# Reshaping a minibinder against thiamine diphosphokinase

The target was thiamine diphosphokinase from Prevotellaceae: MRELKNEYDVVILAAGDFPTNETAIHILRTAKHLIACDGAVEELLRMGIEPEVIVGDGDSVSTATKVKYQSIFHTIVEQEDNDLTKATKYALQYFALKGQPTFCFLGTTGKREDHTLGNIALLLHYYKCLNIVPTMVTNYGWFTVSQGKTTFASFPHQQVSVFQIGGKCLESEGLKWELYPFSELWQGTLNEAIEYSFTINSDSTYLVYQTHKPKEYGLE

The starting design was a 91-residue minibinder: ETNDFEFDALGYEISVRLYEDEEEDVVVLEVFIQKDDKRFKAEFAFDPDAKNATGRVSIFTKDGSLIIFTFTVKSMNNLTLTVELLSKKSR

Computed backbone of the complex, before any changes:
Amino acid sequence: MRELKNEYDVVILAAGDFPTNETAIHILRTAKHLIACDGAVEELLRMGIEPEVIVGDGDSVSTATKVKYQSIFHTIVEQEDNDLTKATKYALQYFALKGQPTFCFLGTTGKREDHTLGNIALLLHYYKCLNIVPTMVTNYGWFTVSQGKTTFASFPHQQVSVFQIGGKCLESEGLKWELYPFSELWQGTLNEAIEYSFTINSDSTYLVYQTHKPKEYGLE
Amino acid sequence: ETNDFEFDALGYEISVRLYEDEEEDVVVLEVFIQKDDKRFKAEFAFDPDAKNATGRVSIFTKDGSLIIFTFTVKSMNNLTLTVELLSKKSR
């Protein structure tokens, strides 16, 4: 059964909205390997957490921080990739990771919407092309990537969205609304878990978003 | 004052410029790396009084290997380069 984990092989903190969710903060404090992207390091240091590596050119980092932590600053010179992808590829090469390593991405949403959409879309790319198990945790929920038949740990009234491109079979058990092969991204949004698990079966890869909190009923 | 350094490693031509930025009270390390038609630039800042300050530039090669160039600044006139090569098949 797939569930939100508290530990990952690699944790990457990007420069979007800083995590405030309790699970995300725990993941930061207990990370085995922690990489901060550029300006994200400032908030992390205020919390007394030091990353192993800071990736970026330092444009959004104070001079004092650049000077104090200069020994862990790494500039990755590649024109095609964004900072999230640069950090991901760096971690795959630099750390002694085994099998299909688990990655948690934090701080990847909440600023420019186009950056947010791009970061979310990259999860499918990382799964398919980099052979990692990505999880993106936000202040409101988390994204996971799966394929084939998967059962997800859930709870009643958890809000669930399912995103898939190019599938021919998409079906479920335990969701309020029946799935079908989507032709447009919005069609998979606004679903809801009925009980403590749901199952999705598909012929291809899909992205699942699950909220931290249930939808509230019986209020105005 | 500005000081220039040149290196050649793994087929990359590397030019480094060290200078003091009096307004920010830091030493700036500018790194220019060139191979074939590709050109890269990186910039680092550190305390003028720091001993053995370092700047790291990483490049992914065409075959997916990672090269790490580490520049160690011992003084405005003493800069060294260390090179690491990590294979993409490190598992």

The site comprised an exposed target strand, Phe73 to Ile76, its flanking loops and neighbouring helices. The binder's fifth strand paired with this edge through backbone hydrogen bonds from Arg56 and Ser58 to target Thr75 and Val77. On one side, binder Phe40 and Ile59 met target Val77. On the other, binder Phe60, Leu66 and Ile68 lay against the target helix carrying Lys89, Tyr90, Gln93 and Tyr94.

All structures and binding changes here were computed, with nothing measured at the bench. Each round made replacements in the reference, meaning the best design up to that point.

## Round 1

Binding after E24P, F60L and K88N was predicted to be on par with the starting design, which remained the reference. Binder Leu60 kept target Ile76 and Lys89, exchanging Tyr90 for Lys86, which suggested that an aliphatic side chain could replace the ring. Binder Pro24 settled against target Thr63, and the Asn88 backbone bonded to target Gln93, without net benefit.

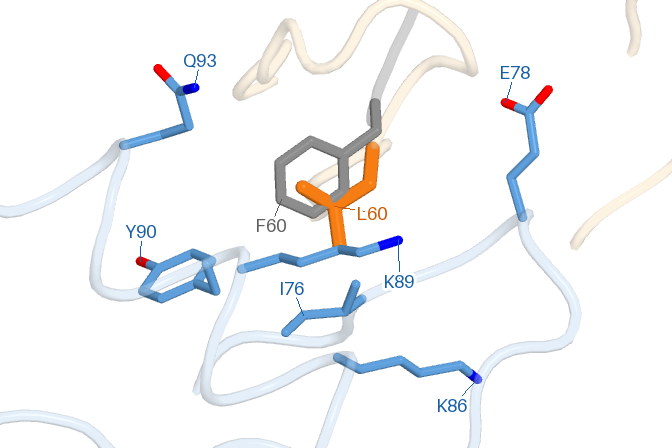
F60L beside target Ile76, Lys86, Lys89 and Tyr90, with the old side chain gray, the new one orange and target residues blue. Dashes in these pictures mark polar contacts in a single prediction; the discussion ignores those that don't recur across predictions.

## Round 2

With F40Y and F46M, predicted recognition of the target improved, and both were carried forward. Binder Tyr40 covered target Val77 as phenylalanine had, adding a hydroxyl that may suit a partly exposed position. Binder Met46 only grazed target Val67 and Gln70. These small contact differences did not explain the gain.

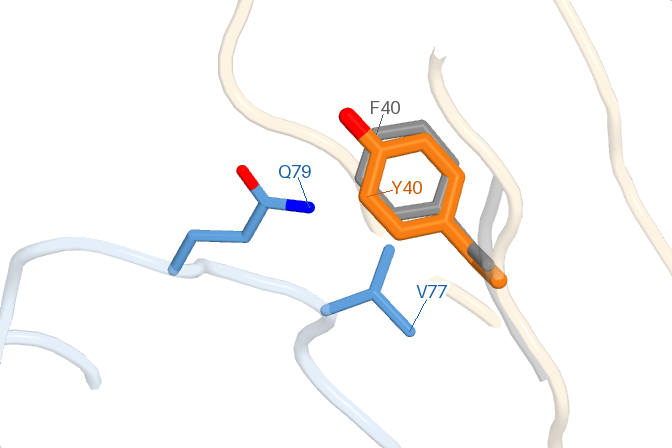
F40Y beside target Val77 and Gln79.

## Round 3

Under R56T, I59A and L79V, the modelled interface became neither stronger nor weaker, and the reference stood. Binder Thr56 lost arginine's hydrogen bond to the target Ser71 backbone but retained the His74 contact and strand pairing with Thr75. Binder Ala59 scarcely reached target Val77, and position 79 stayed clear of the interface. The pairing apparently mattered more than these side chains.

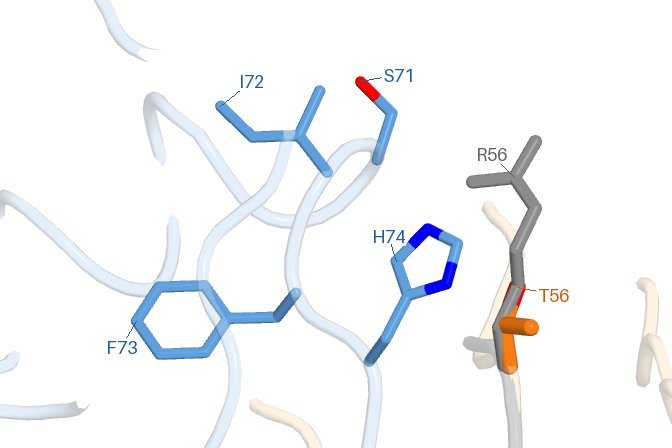
R56T beside target Ser71, Phe73 and His74.

## Round 4

Predicted binding after F44V and L66F was far worse than that of the reference. Binder Val44 lost a light contact with target Phe73 and Thr75. Binder Phe66 added target Ile76 to leucine's partners, Tyr90 and Gln93, yet the backbone bond from binder Thr54 to target Gln70 disappeared. The larger ring may have shifted the binder's seating.

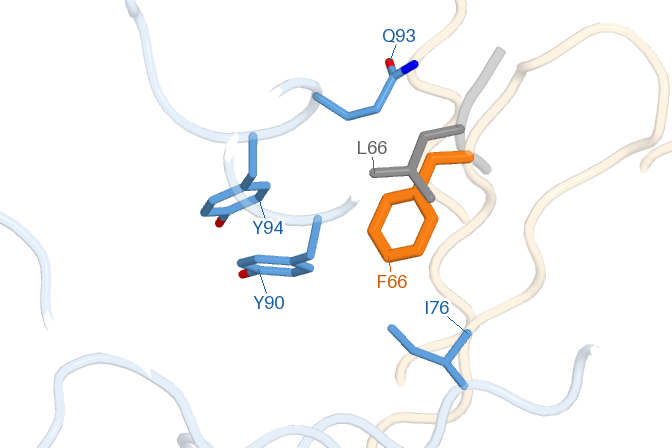
L66F among target Ile76, Tyr90, Gln93 and Tyr94.

## Round 5

With F60L and R91Q, recognition was predicted to continue unaltered, so neither was kept. Binder Leu60 again touched target Ile76, Lys86 and Lys89, reinforcing the impression that leucine was an acceptable substitute. At the binder's terminus, Gln91 lay against target Lys98, where arginine had met Leu92.

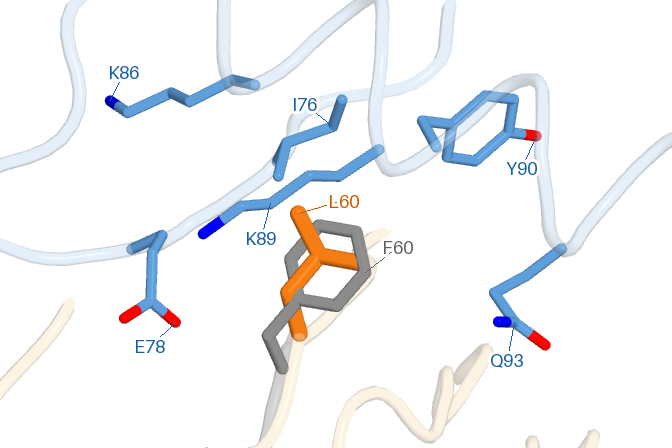
F60L beside target Ile76, Lys86 and Lys89.

## Round 6

Under S65D, L66R and K88R, the modelled interface became far weaker, and the binder could not be placed reliably. Its Ser65 and Lys88 had only skimmed target Gln93, whereas Leu66 had nestled against Tyr90 and Gln93. Putting a charge into that sheltered contact was the likeliest cause, though not an isolated one.

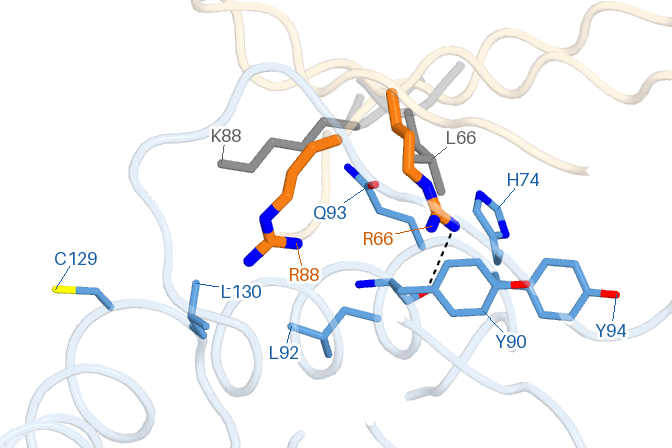
L66R and K88R near target Tyr90, Leu92, Gln93 and Tyr94.

## Round 7

Binding after I59L, I68M and S87P was predicted to surpass the reference, and all three were adopted. Binder Leu59 and Met68 preserved the hydrophobic contacts with target Val77 and Tyr94, respectively. Pro87 still only brushed target Gln93, but binder Lys89 gained hydrogen bonds to the backbone of target Gln93 and Phe95. Proline may have helped organize the terminal loop.

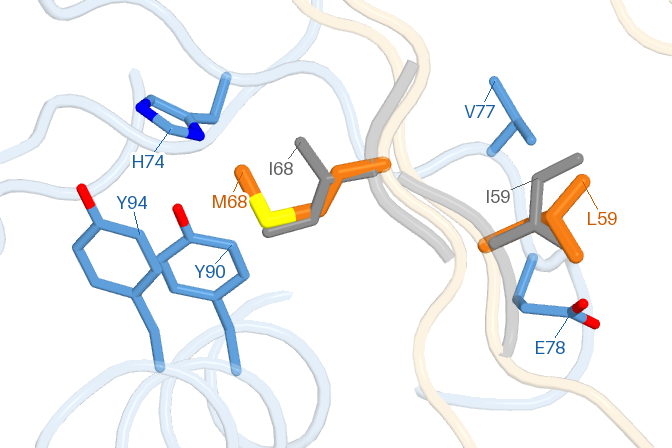
I68M and I59L near target Val77, Tyr90 and Tyr94.

## Round 8

With L59E, F60Y and L86F, predicted recognition deteriorated. Binder Glu59 put a carboxylate against nonpolar target Val77. Tyr60 added hydrogen bonds to the backbone of target Lys86 and Tyr90, but Phe86 lacked leucine's backbone bond to target Gln93, and binder Lys89 lost both bonds gained in round 7. The new polar contacts apparently did not compensate.

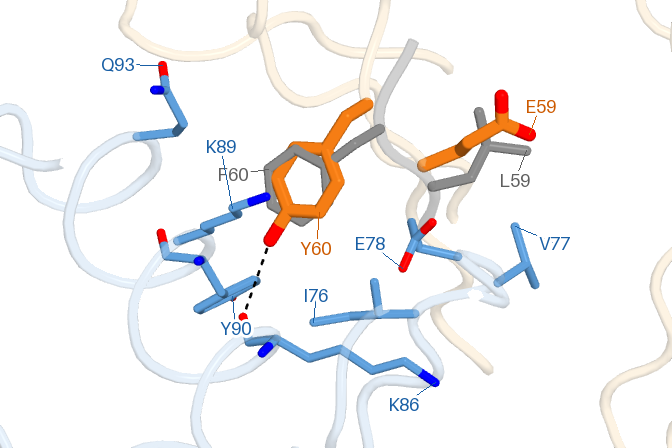
F60Y and L59E near target Ile76, Val77, Lys86 and Tyr90.

## Round 9

Under E43I, F60D and L66R, the computed interface became far weaker, leaving no trustworthy placement. Binder Glu43 had been marginal, near target Asp57. Phe60 and Leu66, however, had covered target Ile76, Lys89, Tyr90 and Gln93, and charging both probably spoiled the central hydrophobic patch.

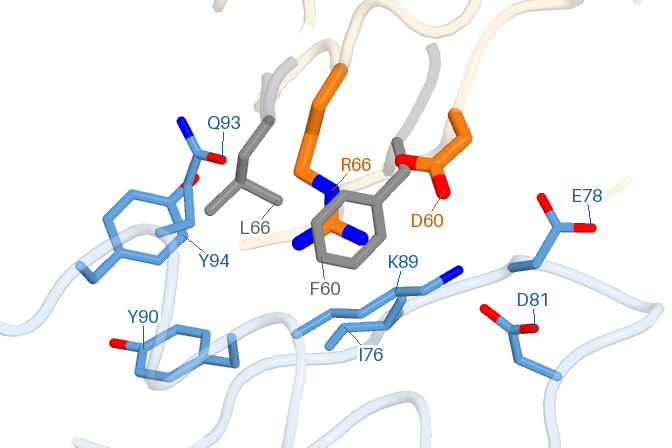
F60D and L66R near target Ile76, Lys89, Tyr90 and Gln93.

## Round 10

Predicted binding after S58T and K88R fell far below that of the reference. Binder Thr58 kept the strand pairing and added contacts with target Ile76 and Tyr90, while Arg88 remained peripheral to target Gln93. The contacts did not account for the loss. Threonine's methyl group might have crowded the interface, but K88R had also appeared in round 6 and could not be excluded.

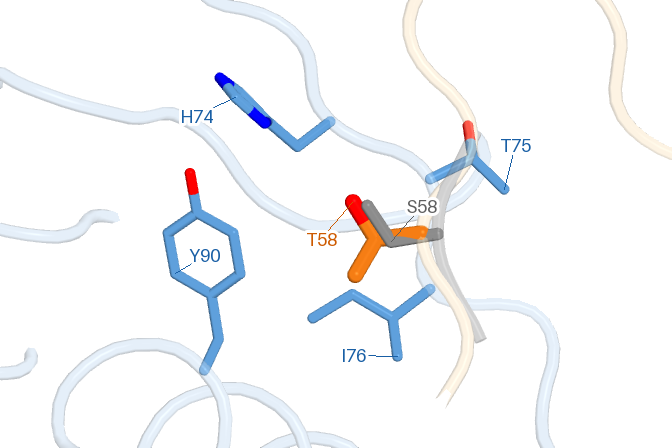
S58T beside target Thr75, Ile76 and Tyr90.

## Round 11

With Y40M and A42G, recognition was predicted to deteriorate. Binder Met40 still reached target Val77, but Gly42 largely gave up alanine's contact with target Thr75. Losing the aromatic ring, removing the methyl group or loosening the strand with glycine could each have contributed.

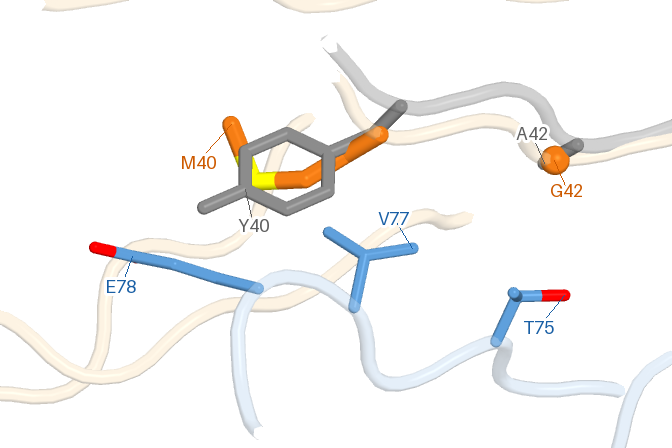
Y40M and A42G near target Thr75 and Val77.

## Round 12

Under E43A and F60Y, the modelled interface became weaker. Binder position 43 stayed marginal to target Asp57. Tyr60 bonded to the backbone of target Lys89 and Tyr90, while binder Arg56 and Lys89 lost their bonds to target Ser71 and Phe95, respectively. As in round 8, accommodating the hydroxyl may have cost contacts elsewhere.

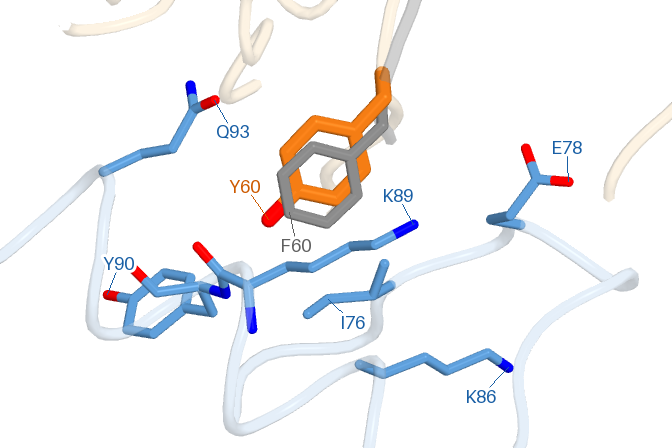
F60Y beside target Ile76, Lys89, Tyr90 and Gln93.

## Round 13

Binding after Y40L, M46F and A53V was predicted to be far worse than that of the reference. Binder Leu40 touched target Val77 and Gln79, Phe46 remained peripheral, and Val53 pressed against target Gln70. No lost contact explained this, although both replacements from round 2 were gone, and a ring at binder position 40 may have mattered.

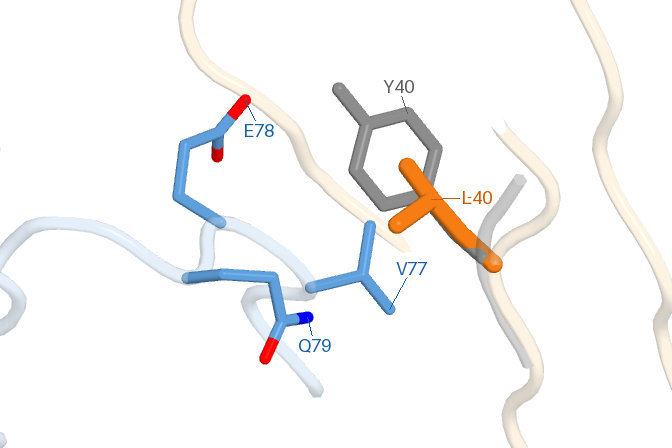
Y40L beside target Val77 and Gln79.

## Round 14

With T54N, F60P and L66H, predicted recognition deteriorated sharply. Binder Asn54 kept the backbone bond to target Gln70, but Pro60 lost target Lys89 and His66 lost target Tyr90. The backbone bond from binder Gly64 to target Gln93 also went. Proline, which suits strands poorly, and the more polar histidine probably loosened the grip on the helix.

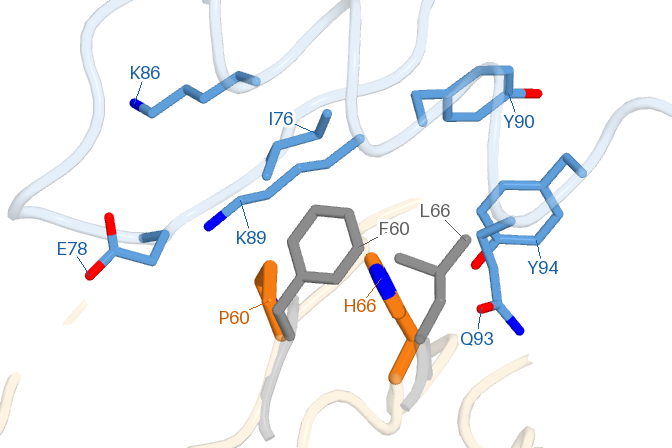
F60P and L66H near target Ile76, Lys89, Tyr90 and Gln93.

## Round 15

Under F44M, L59Y and L66F, the computed interface became far weaker. Binder Met44 drew back from target Thr75, while Tyr59 stayed on target Val77. Phe66 exchanged target Tyr90 for Tyr94, and binder Gly64 again lost its bond to target Gln93. As in round 4, a ring at 66 seemed to fit poorly, but both rounds also removed binder Phe44.

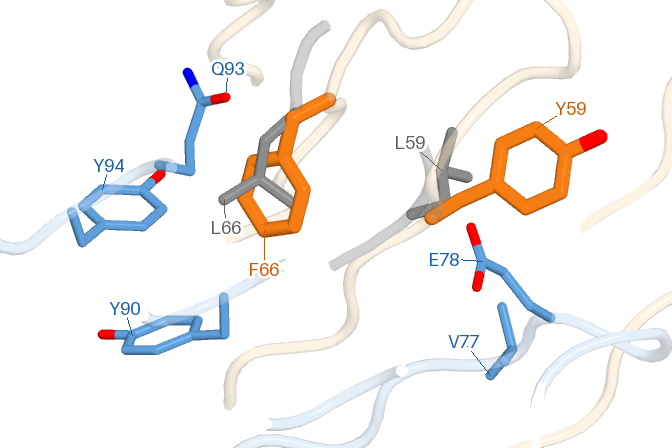
L66F and L59Y near target Val77, Tyr90, Gln93 and Tyr94.

## Round 16

Predicted binding after M46I, T54V and K89P was better than that of the reference, and these were carried forward. Binder Ile46 made firmer contact with target Gln70. Val54 lost threonine's backbone bond to that residue and leaned on target Ser71, while binder Asp47 picked up a backbone bond to Gln70. Pro89 traded lysine's hydrogen bonds for contact with target Leu92 and Gln93. Closer nonpolar fit at both ends plausibly outweighed the lost bonds.

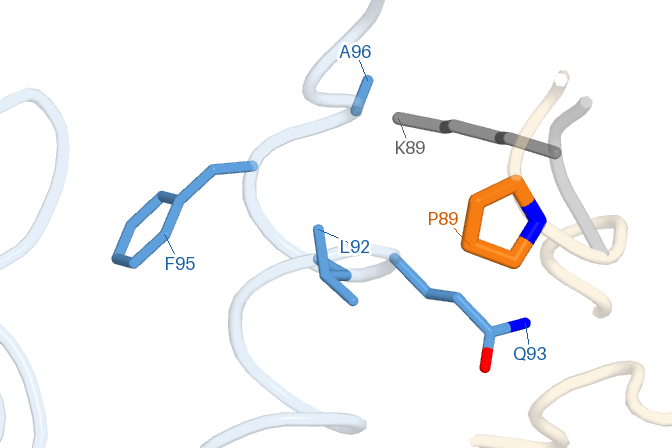
K89P beside target Leu92, Gln93 and Phe95.

## Round 17

With A45Y, G55N and L86Y, recognition was predicted to deteriorate greatly. Binder Tyr45 reached target Thr63 as well as Lys66, Asn55 bonded to target Gln70, and Tyr86 spread over target Gln93 and Tyr94. However, binder Glu24 and Val26 lost target Thr63, and Ile46 lost target Gln70. The added bulk may have pushed that flank away.

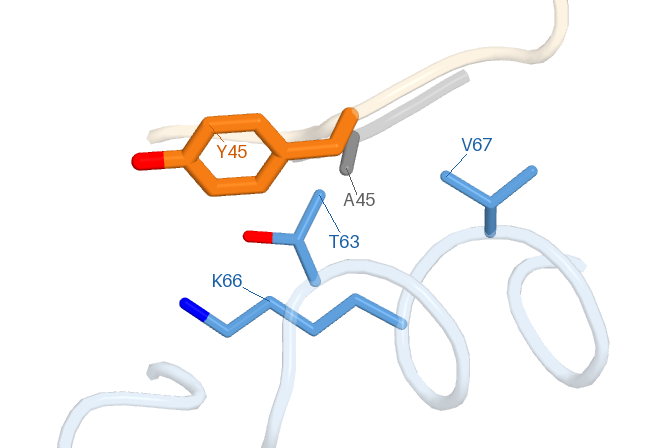
A45Y beside target Thr63, Lys66 and Val67.

## Round 18

Under Q34E, G55N and S90T, the modelled interface became weaker. Binder positions 34 and 90 had no lasting target contact. Asn55 again bonded to target Gln70 where glycine had offered nothing, and binder Glu24 and Val26 again lost target Thr63. This repetition, now without Tyr45, suggested that a side chain at 55 disturbed the flank.

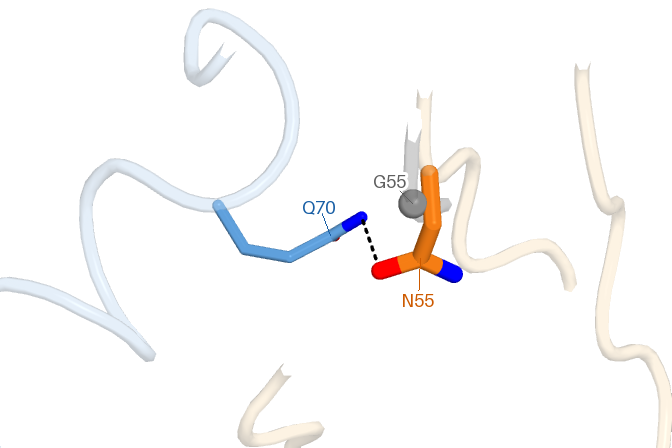
G55N beside target Gln70.

## The resulting design

The best design came from round 16 and carried F40Y, F46I, T54V, I59L, I68M, S87P and K89P. Its predicted binding was far better than at the start, with a confidently modelled interface.

Its sequence was: ETNDFEFDALGYEISVRLYEDEEEDVVVLEVFIQKDDKRYKAEFAIDPDAKNAVGRVSLFTKDGSLIMFTFTVKSMNNLTLTVELLPKPSR

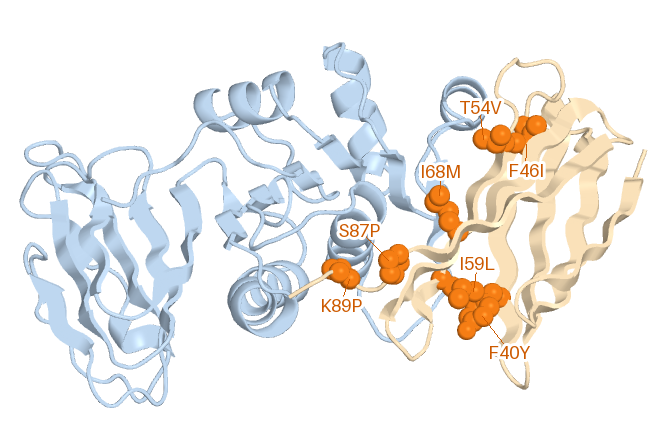
The whole final complex, with the target pale blue, the binder pale orange and side chains that differ from the start as orange spheres.

## What the target wants

The predictions favored a binder strand paired with target Thr75 and Val77, with a small serine at binder position 58 and hydrophobic side chains on either side. Against the target's Tyr90 helix, that meant phenylalanine or leucine at 60, leucine at 66 and methionine at 68. Over target Thr75 and Val77, it meant Tyr40, Ala42, Phe44 and an aliphatic residue at 59. At the margins, binder Ile46 and Val54 suited target Gln70 and Ser71, while prolines at 87 and 89 suited the helix end around Gln93.

Because replacements always came in groups, individual preferences remained inferences. The predictions argued against charged residues or rings at binder position 66, tyrosine, aspartate or proline at 60, and asparagine in place of Gly55. They also discouraged adding hydrogen bonds or bulk at the expense of contacts that already fitted.